The target is a tRNA-splicing endonuclease subunit Sen15 domain-containing protein from Dacini, or possibly one domain of it: MNFVGTLRDFQVLGSKDQVKCALGARVFLDLQCDRRITNLEKCYNSDLNLVYLQGQRDDAFVAFIPVLSSQPLNLLDIENIQKCLTKCTCFTLAVCDTSSNILYYQMSSGVIKKPSCCAK

The starting design is a minibinder of 68 residues: PPSMEDRDHVFYYAADEDHEDFTVEVDGEPAARFRVPKNPESTITIEQLELMVRLAFNAPNFREYELN

Folding the sequences together gives this model.
Amino acid sequence: MNFVGTLRDFQVLGSKDQVKCALGARVFLDLQCDRRITNLEKCYNSDLNLVYLQGQRDDAFVAFIPVLSSQPLNLLDIENIQKCLTKCTCFTLAVCDTSSNILYYQMSSGVIKKPSCCAK
Amino acid sequence: PPSMEDRDHVFYYAADEDHEDFTVEVDGEPAARFRVPKNPESTITIEQLELMVRLAFNAPNFREYELN
Repeated sequence: MNFVGTLRDFQVLGSKDQVKCALGARVFLDLQCDRRITNLEKCYNSDLNLVYLQGQRDDAFVAFIPVLSSQPLNLLDIENIQKCLTKCTCFTLAVCDTSSNILYYQMSSGVIKKPSCCAK
Repeated sequence: PPSMEDRDHVFYYAADEDHEDFTVEVDGEPAARFRVPKNPESTITIEQLELMVRLAFNAPNFREYELN
């Protein structure tokens, strides 16, 4: 699938944010080349006005959230995304820059205890 | 095992009433935790995320950091 068709798919899903649709298309095309991801789907959440993708890695559901590298991330928005994507065991920020590079930051929910805190 | 040059970077994210916590895991073990005071306008930049990963990979032992 090409960029224009993918961008239109996000628009048809309901997003009016053309930047987010374009970012979603860039991430979709990148992830199609990743052999670790299966069943990749284009998604839109109207309550959050959120363009995202959902797929499977090792049979676990994973969500990918396209964002711009130049834009600071609002932490309340991250919390709201986490609360809404309960089907996924984790979500991944897909950070897009102006050079067609995409970096992925996986965000898992939960508190990790400090190493060796109780044993010492 | 994944390296810093891999396309995936792993954080454990949690929030309570006062803080948002980002814990970076290296080789399946927590290496660093970054705490951000919670408020409606709190943001984090991608440069800060990259710094978190770099600090975690280079840390000699587990450390906690306060951001902002």

The site includes a target strand around Y105, Q106, M107 and S108, which pairs with the binder's first strand and leads into a loop bearing I112. Nearby lie target L73 and a helix carrying L75, L76 and E79. All structures and outcomes here are computed from models of the interface, and none is measured.

Q: What does E20W do in the binder's second strand?

A: It is predicted to be advantageous. Binder E20 touches target L75 but puts its negative charge near target E79. Tryptophan lies against both L75 and L76 and hydrogen bonds to E79, so it probably helps by relieving repulsion and covering more hydrophobic surface. This variant becomes the running best.

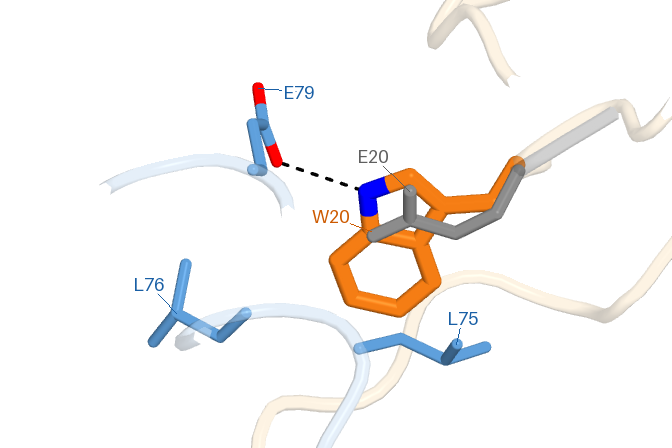
E20W beside target L75, L76 and E79, with the old side chain gray, the new one orange and target residues blue. In every panel, a dashed line is a polar contact in that particular model; the description keeps to bonds found in a majority of the models.

Q: How does the running best respond to V10S+W20Y+F62D?

A: Predicted affinity is about the same, so the mutations are not kept. Tyrosine holds target L75 but gives up L76 and E79, serine rests against target Q106, and aspartate loses the packing on target K114. The binder also shifts, and its Y13 gains a hydrogen bond to the backbone of target L75, which may offset the losses.

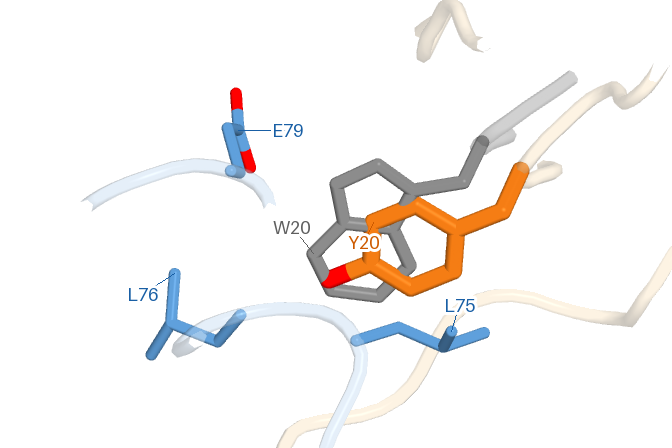
W20Y with target L75, L76 and E79.

Q: Does P40D, in a binder loop, make a difference?

A: It is predicted to be tolerated, without benefit. A backbone hydrogen bond to target N74 disappears, and the aspartate only grazes N74 and L76. That bond appears dispensable, and the running best is unchanged.

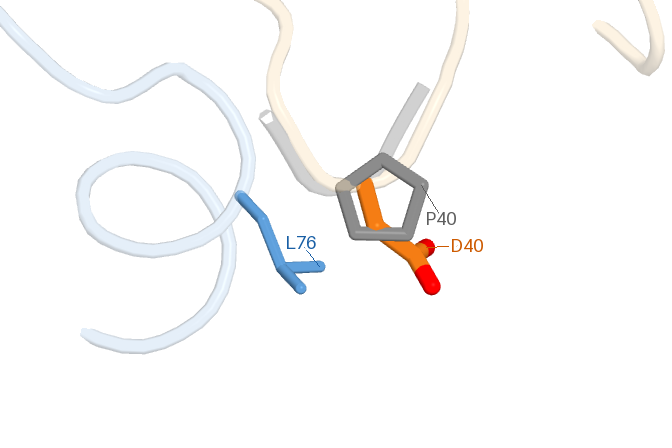
P40D near target L76.

Q: What follows from E5M+H9S+E64P?

A: The modelled interaction gets weaker, and the step is dropped. Of the original residues, only binder H9 has a steady contact, packing against and hydrogen bonding to target Q106. The variant cannot be placed reliably on the target. Losing the histidine or putting proline in a strand could each hurt, but their effects are not separated.

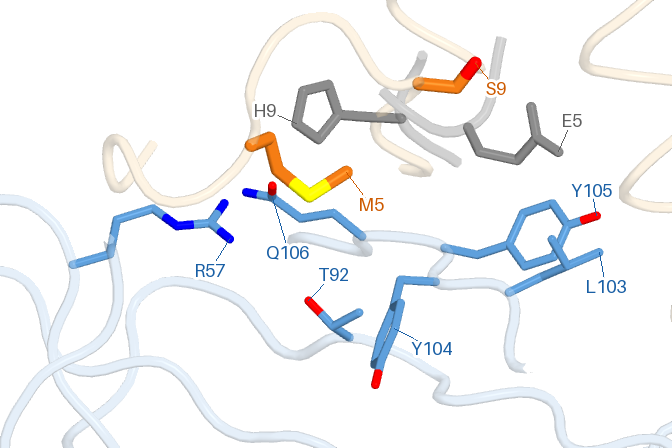
E5M and H9S laid onto the earlier design's pose, with target R57, T92 and L103 to Q106.

Q: How does V10N+Y13S+P30W fare?

A: Predicted affinity hardly moves, and the running best stands. Asparagine loses valine's backbone bond to target Q106 and its contact with M107. Serine trades packing on target G110 and V111 for hydrogen bonds to Q82 and the S108 backbone, while tryptophan reaches target I112 and K114. Gains and losses may cancel.

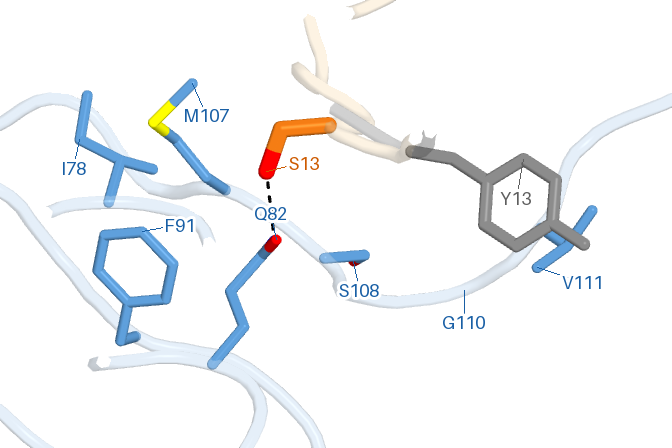
Y13S among target I78, Q82, F91, M107, S108, G110 and V111.

Q: What about F11Q+D16E+I46V?

A: This step is expected to reduce affinity and is set aside. Beforehand, binder F11 touches target S108, binder I46 sits against target S69, L73 and V95, and binder D16 has no lasting partner. The variant's position is uncertain, so reduced hydrophobic contact is only a possible explanation.

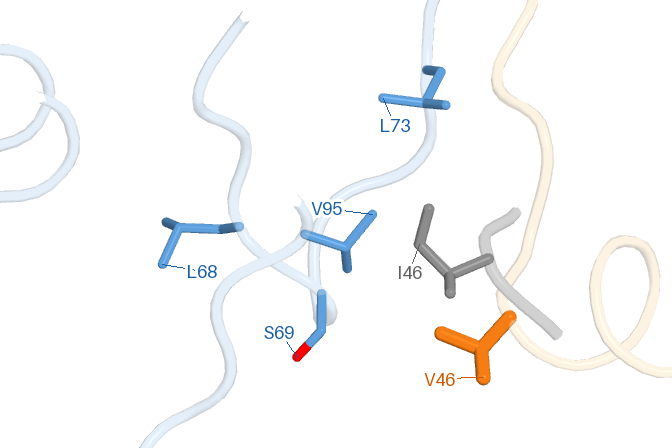
I46V laid onto the earlier design's pose, with target L68, S69, L73 and V95.

Q: What happens with A15R in the binder's first strand?

A: Predicted affinity is higher. Alanine makes no steady contact, whereas arginine forms a salt bridge with target E79. Binder Y13 also gains packing along target M107 to S109, although some contacts elsewhere are lost. A long, positive side chain seems to suit the acidic spot on this helix, and A15R joins E20W in the running best.

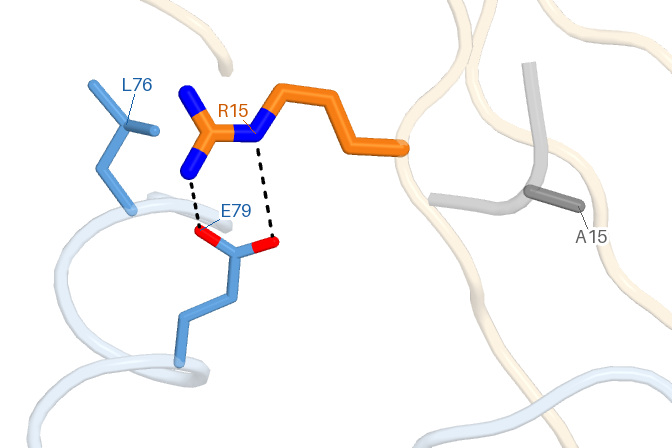
A15R with target L76 and E79, the old binder laid onto the new pose.

Q: Does E29F, in the binder's third strand, matter?

A: The modelled interaction is about as strong as before. Neither glutamate nor phenylalanine engages the target steadily here, so the added ring presumably has little to cover. It is not carried forward.

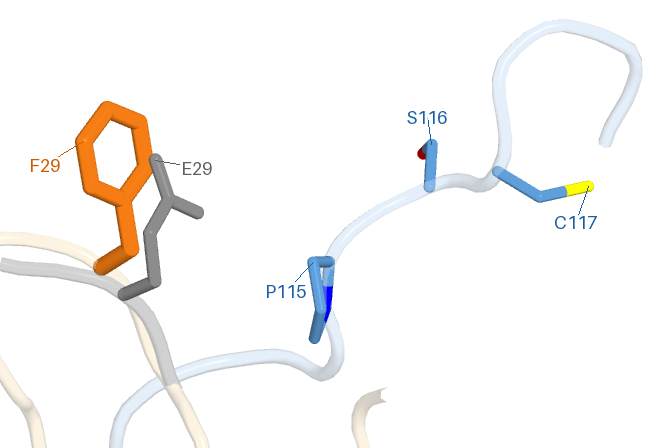
E29F with target P115, S116 and C117.

Q: What is the effect of F11I?

A: It is expected to enhance affinity. Both residues lie against target Y105 and M107 and make backbone hydrogen bonds to Q106 and S108, so their contacts do not explain the gain. Isoleucine's branched side chain favors strands and may fit more easily; binder H9 also gains a bond to the target Q106 backbone. The running best takes up F11I.

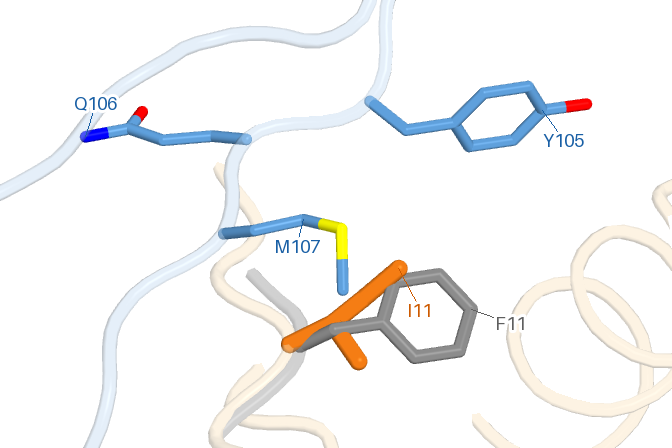
F11I against target Y105, Q106 and M107.

Q: What does reversing a binder loop charge with D16K do?

A: It is predicted to be neutral. Neither residue has a steady partner on the target, which probably explains why the sign of the charge matters little. The binder keeps D16.

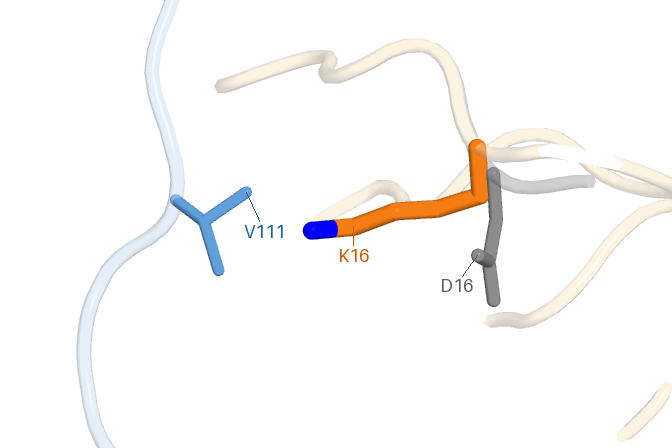
D16K with target V111.

Q: How does H9F+I46W+L49D compare with the running best?

A: Predicted affinity is far lower, and the step is discarded. Tryptophan keeps isoleucine's partners and adds target V67, L93 and Y105, but binder I44 loses its packing on target L73. Aspartate gives up leucine's contact with target Y105, while phenylalanine still touches that residue. Crowding at position 46 or a charge beside hydrophobic surface may be responsible. Touching more residues need not mean fitting better.

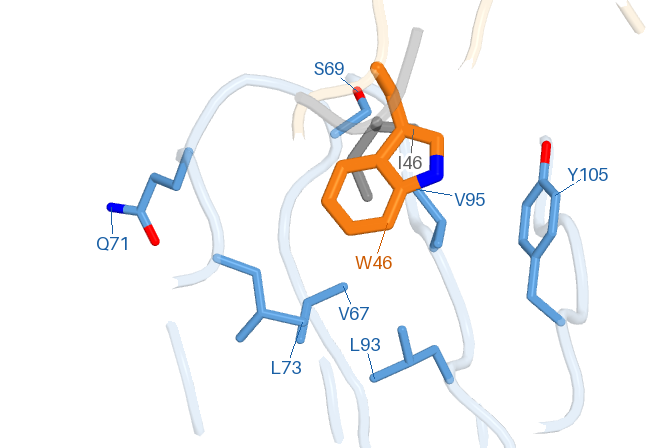
I46W among target V67, S69, Q71, L73, L93, V95 and Y105.

Q: And I46T, at the same position in the binder's helix?

A: It is predicted to be tolerated, with no advantage. Threonine preserves the packing against target S69, L73 and V95 and adds a hydrogen bond to the S69 backbone. Its compact, branched shape seems an adequate substitute, though the running best retains I46.

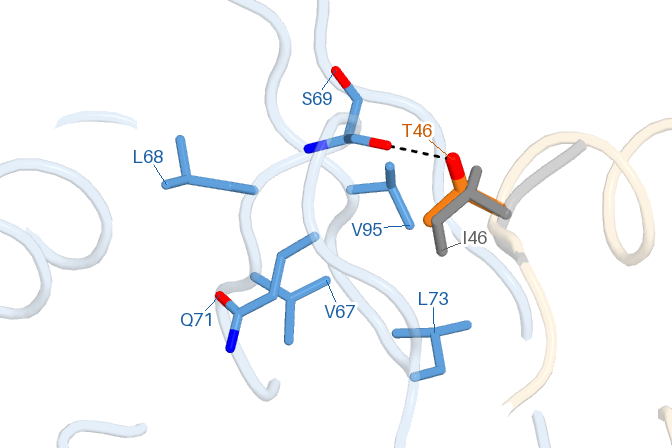
I46T with target V67, L68, S69, Q71, L73 and V95.

Q: What does H9F do alone?

A: Predicted affinity stays level, so histidine remains. Phenylalanine still meets target Y105 but lacks histidine's hydrogen bond to the Q106 backbone. This suggests that the large loss with H9F+I46W+L49D depends on one or both of the helix mutations.

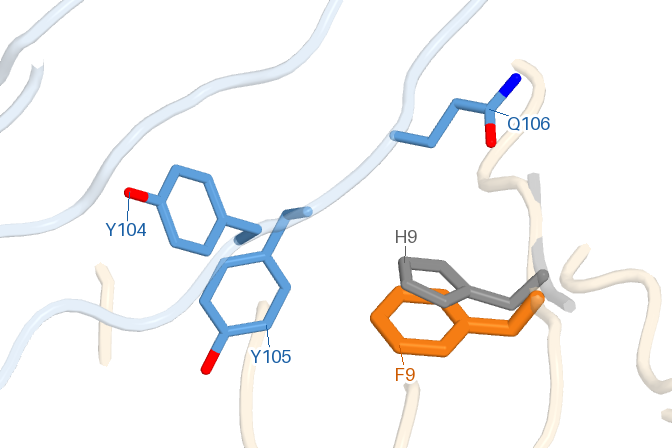
H9F beside target Y104, Y105 and Q106.

Q: What comes of I11R+Y13D+R15V, all in the binder's first strand?

A: The combination is predicted to be severely damaging and is not kept. It replaces the side chains that cover target Y105, M107 and I78 and removes the arginine paired with target E79. No dependable placement emerges for the variant. Charges facing hydrophobic surface and the missing salt bridge are plausible causes, but no single mutation can be blamed.

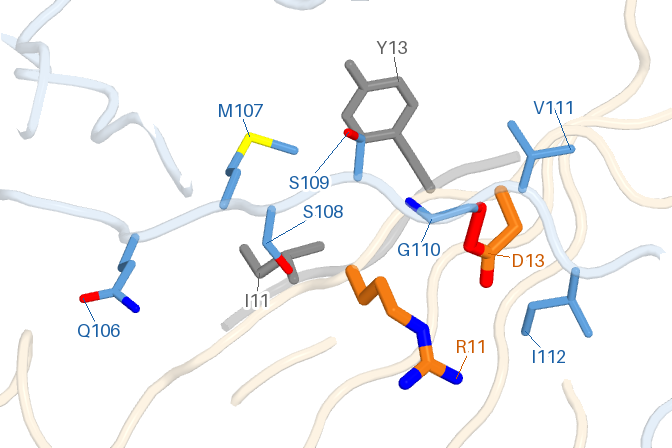
Y13D and I11R with target residues Q106 to I112.

Q: How does the design take Y13L?

A: The modelled interaction changes little. Tyrosine spans target I78, E79 and M107 to S109, whereas leucine settles against target L75 and I78. An aromatic ring appears unnecessary here, in keeping with the tolerated step containing Y13S. The running best keeps Y13.

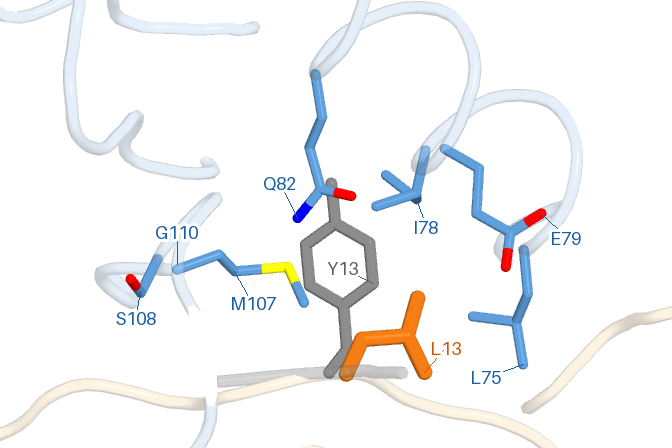
Y13L among target L75, I78, E79, Q82, M107, S108 and G110.

Q: What does I44Y do in the loop before the binder's helix?

A: The modelled interaction gets much weaker. Tyrosine keeps the backbone hydrogen bond to target L73 and the contact with L75, but no longer packs against L73. Neighboring binder T43 also loses target P72 and L73. The larger ring probably cannot occupy isoleucine's space without disturbing the loop, and I44 stays.

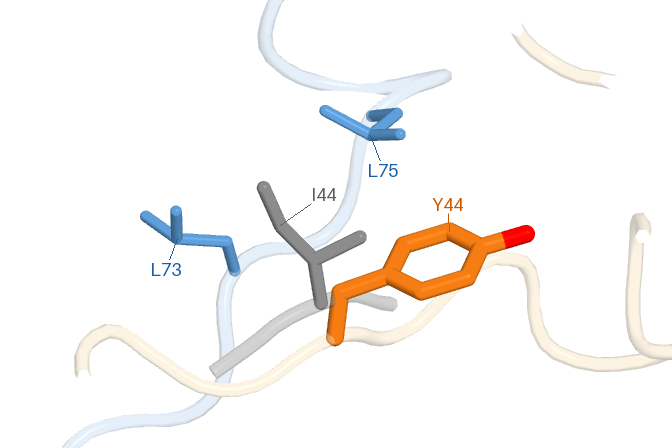
I44Y beside target L73 and L75.

Q: Where does P1G+D21L+S42H leave the design?

A: Predicted affinity is higher, and all three mutations enter the running best. Binder positions 1 and 21 have no steady target contact before or after. Histidine, like serine, makes a backbone bond to target L75 and touches L76. Binder R33 gains a hydrogen bond to the target I112 backbone, but the contacts do not reveal which mutation helps.

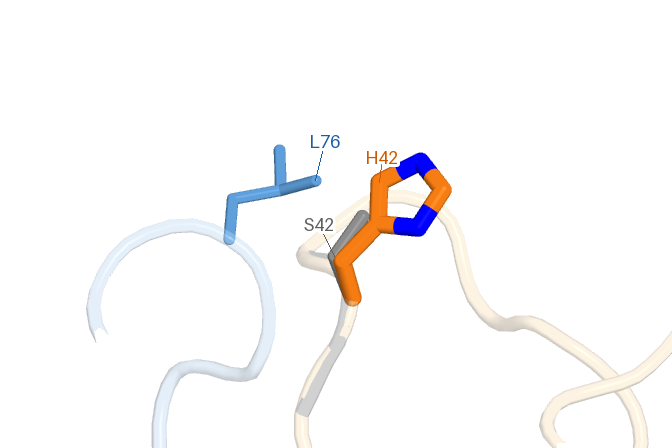
S42H next to target L76.

Q: What is the result of H9F+I11F+W20Y?

A: It is expected to reduce affinity sharply and is rejected. Binder F9 loses target Y105 and only brushes Q106, while binder Y20 holds target L75 without L76 or E79. Binder F11 keeps isoleucine's contacts but undoes a favorable mutation. Since H9F and W20Y each appear in tolerated steps, their cost may depend on the surrounding residues.

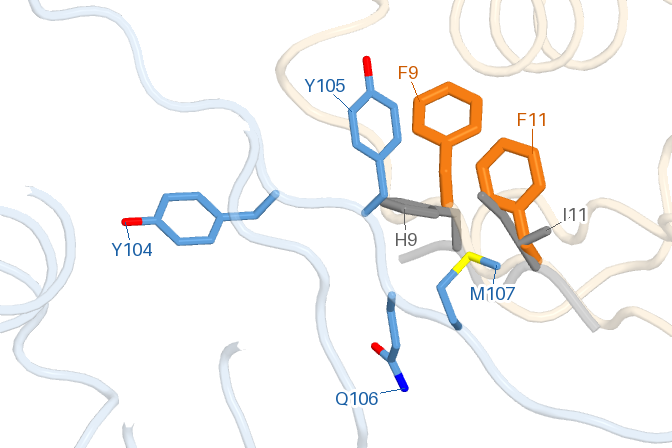
I11F and H9F with target Y104, Y105, Q106 and M107.

The best design overall carries P1G+F11I+A15R+E20W+D21L+S42H, and has a confidently modelled interface and far higher predicted affinity than the start: GPSMEDRDHVIYYARDEDHWLFTVEVDGEPAARFRVPKNPEHTITIEQLELMVRLAFNAPNFREYELN

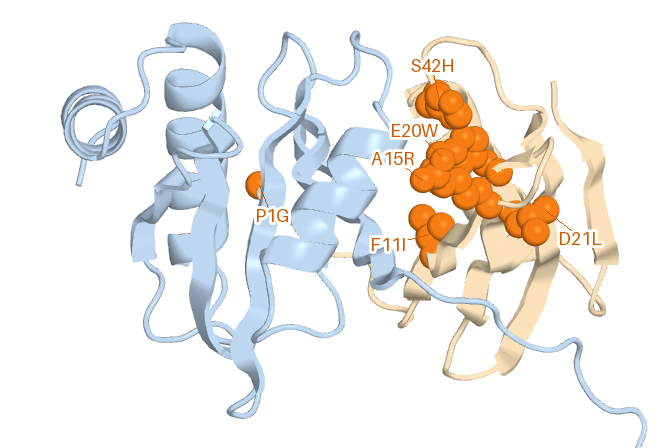
The whole final complex, with the target pale blue, the binder pale orange and side chains that differ from the start as orange spheres.

Against this target, the predictions favor a binder strand that pairs its backbone with target Q106, S108 and G110. Binder position 11 does best with isoleucine over target Y105 and M107, while position 13 accepts tyrosine or leucine. Facing the target helix, the favored residues are tryptophan at binder position 20, covering L75 and L76, and arginine at 15, pairing with E79.

The predictions also favor a binder loop whose backbone, at positions 42 and 44, bonds to target L75 and L73. Isoleucine suits position 44, isoleucine or threonine suits 46, and leucine at 49 supplies packing against target Y105. Binder G1, L21 and H42 are supported only as a group.

The clearest things to avoid are tyrosine at binder position 44 and an acidic residue at 20, near target E79. Combined mutations also warn against charges at 11 and 13 together with loss of R15, bulk at 46 with aspartate at 49, and H9F+I11F+W20Y. The mutations tried at binder positions 16, 29 and 40 leave predicted affinity much as it is.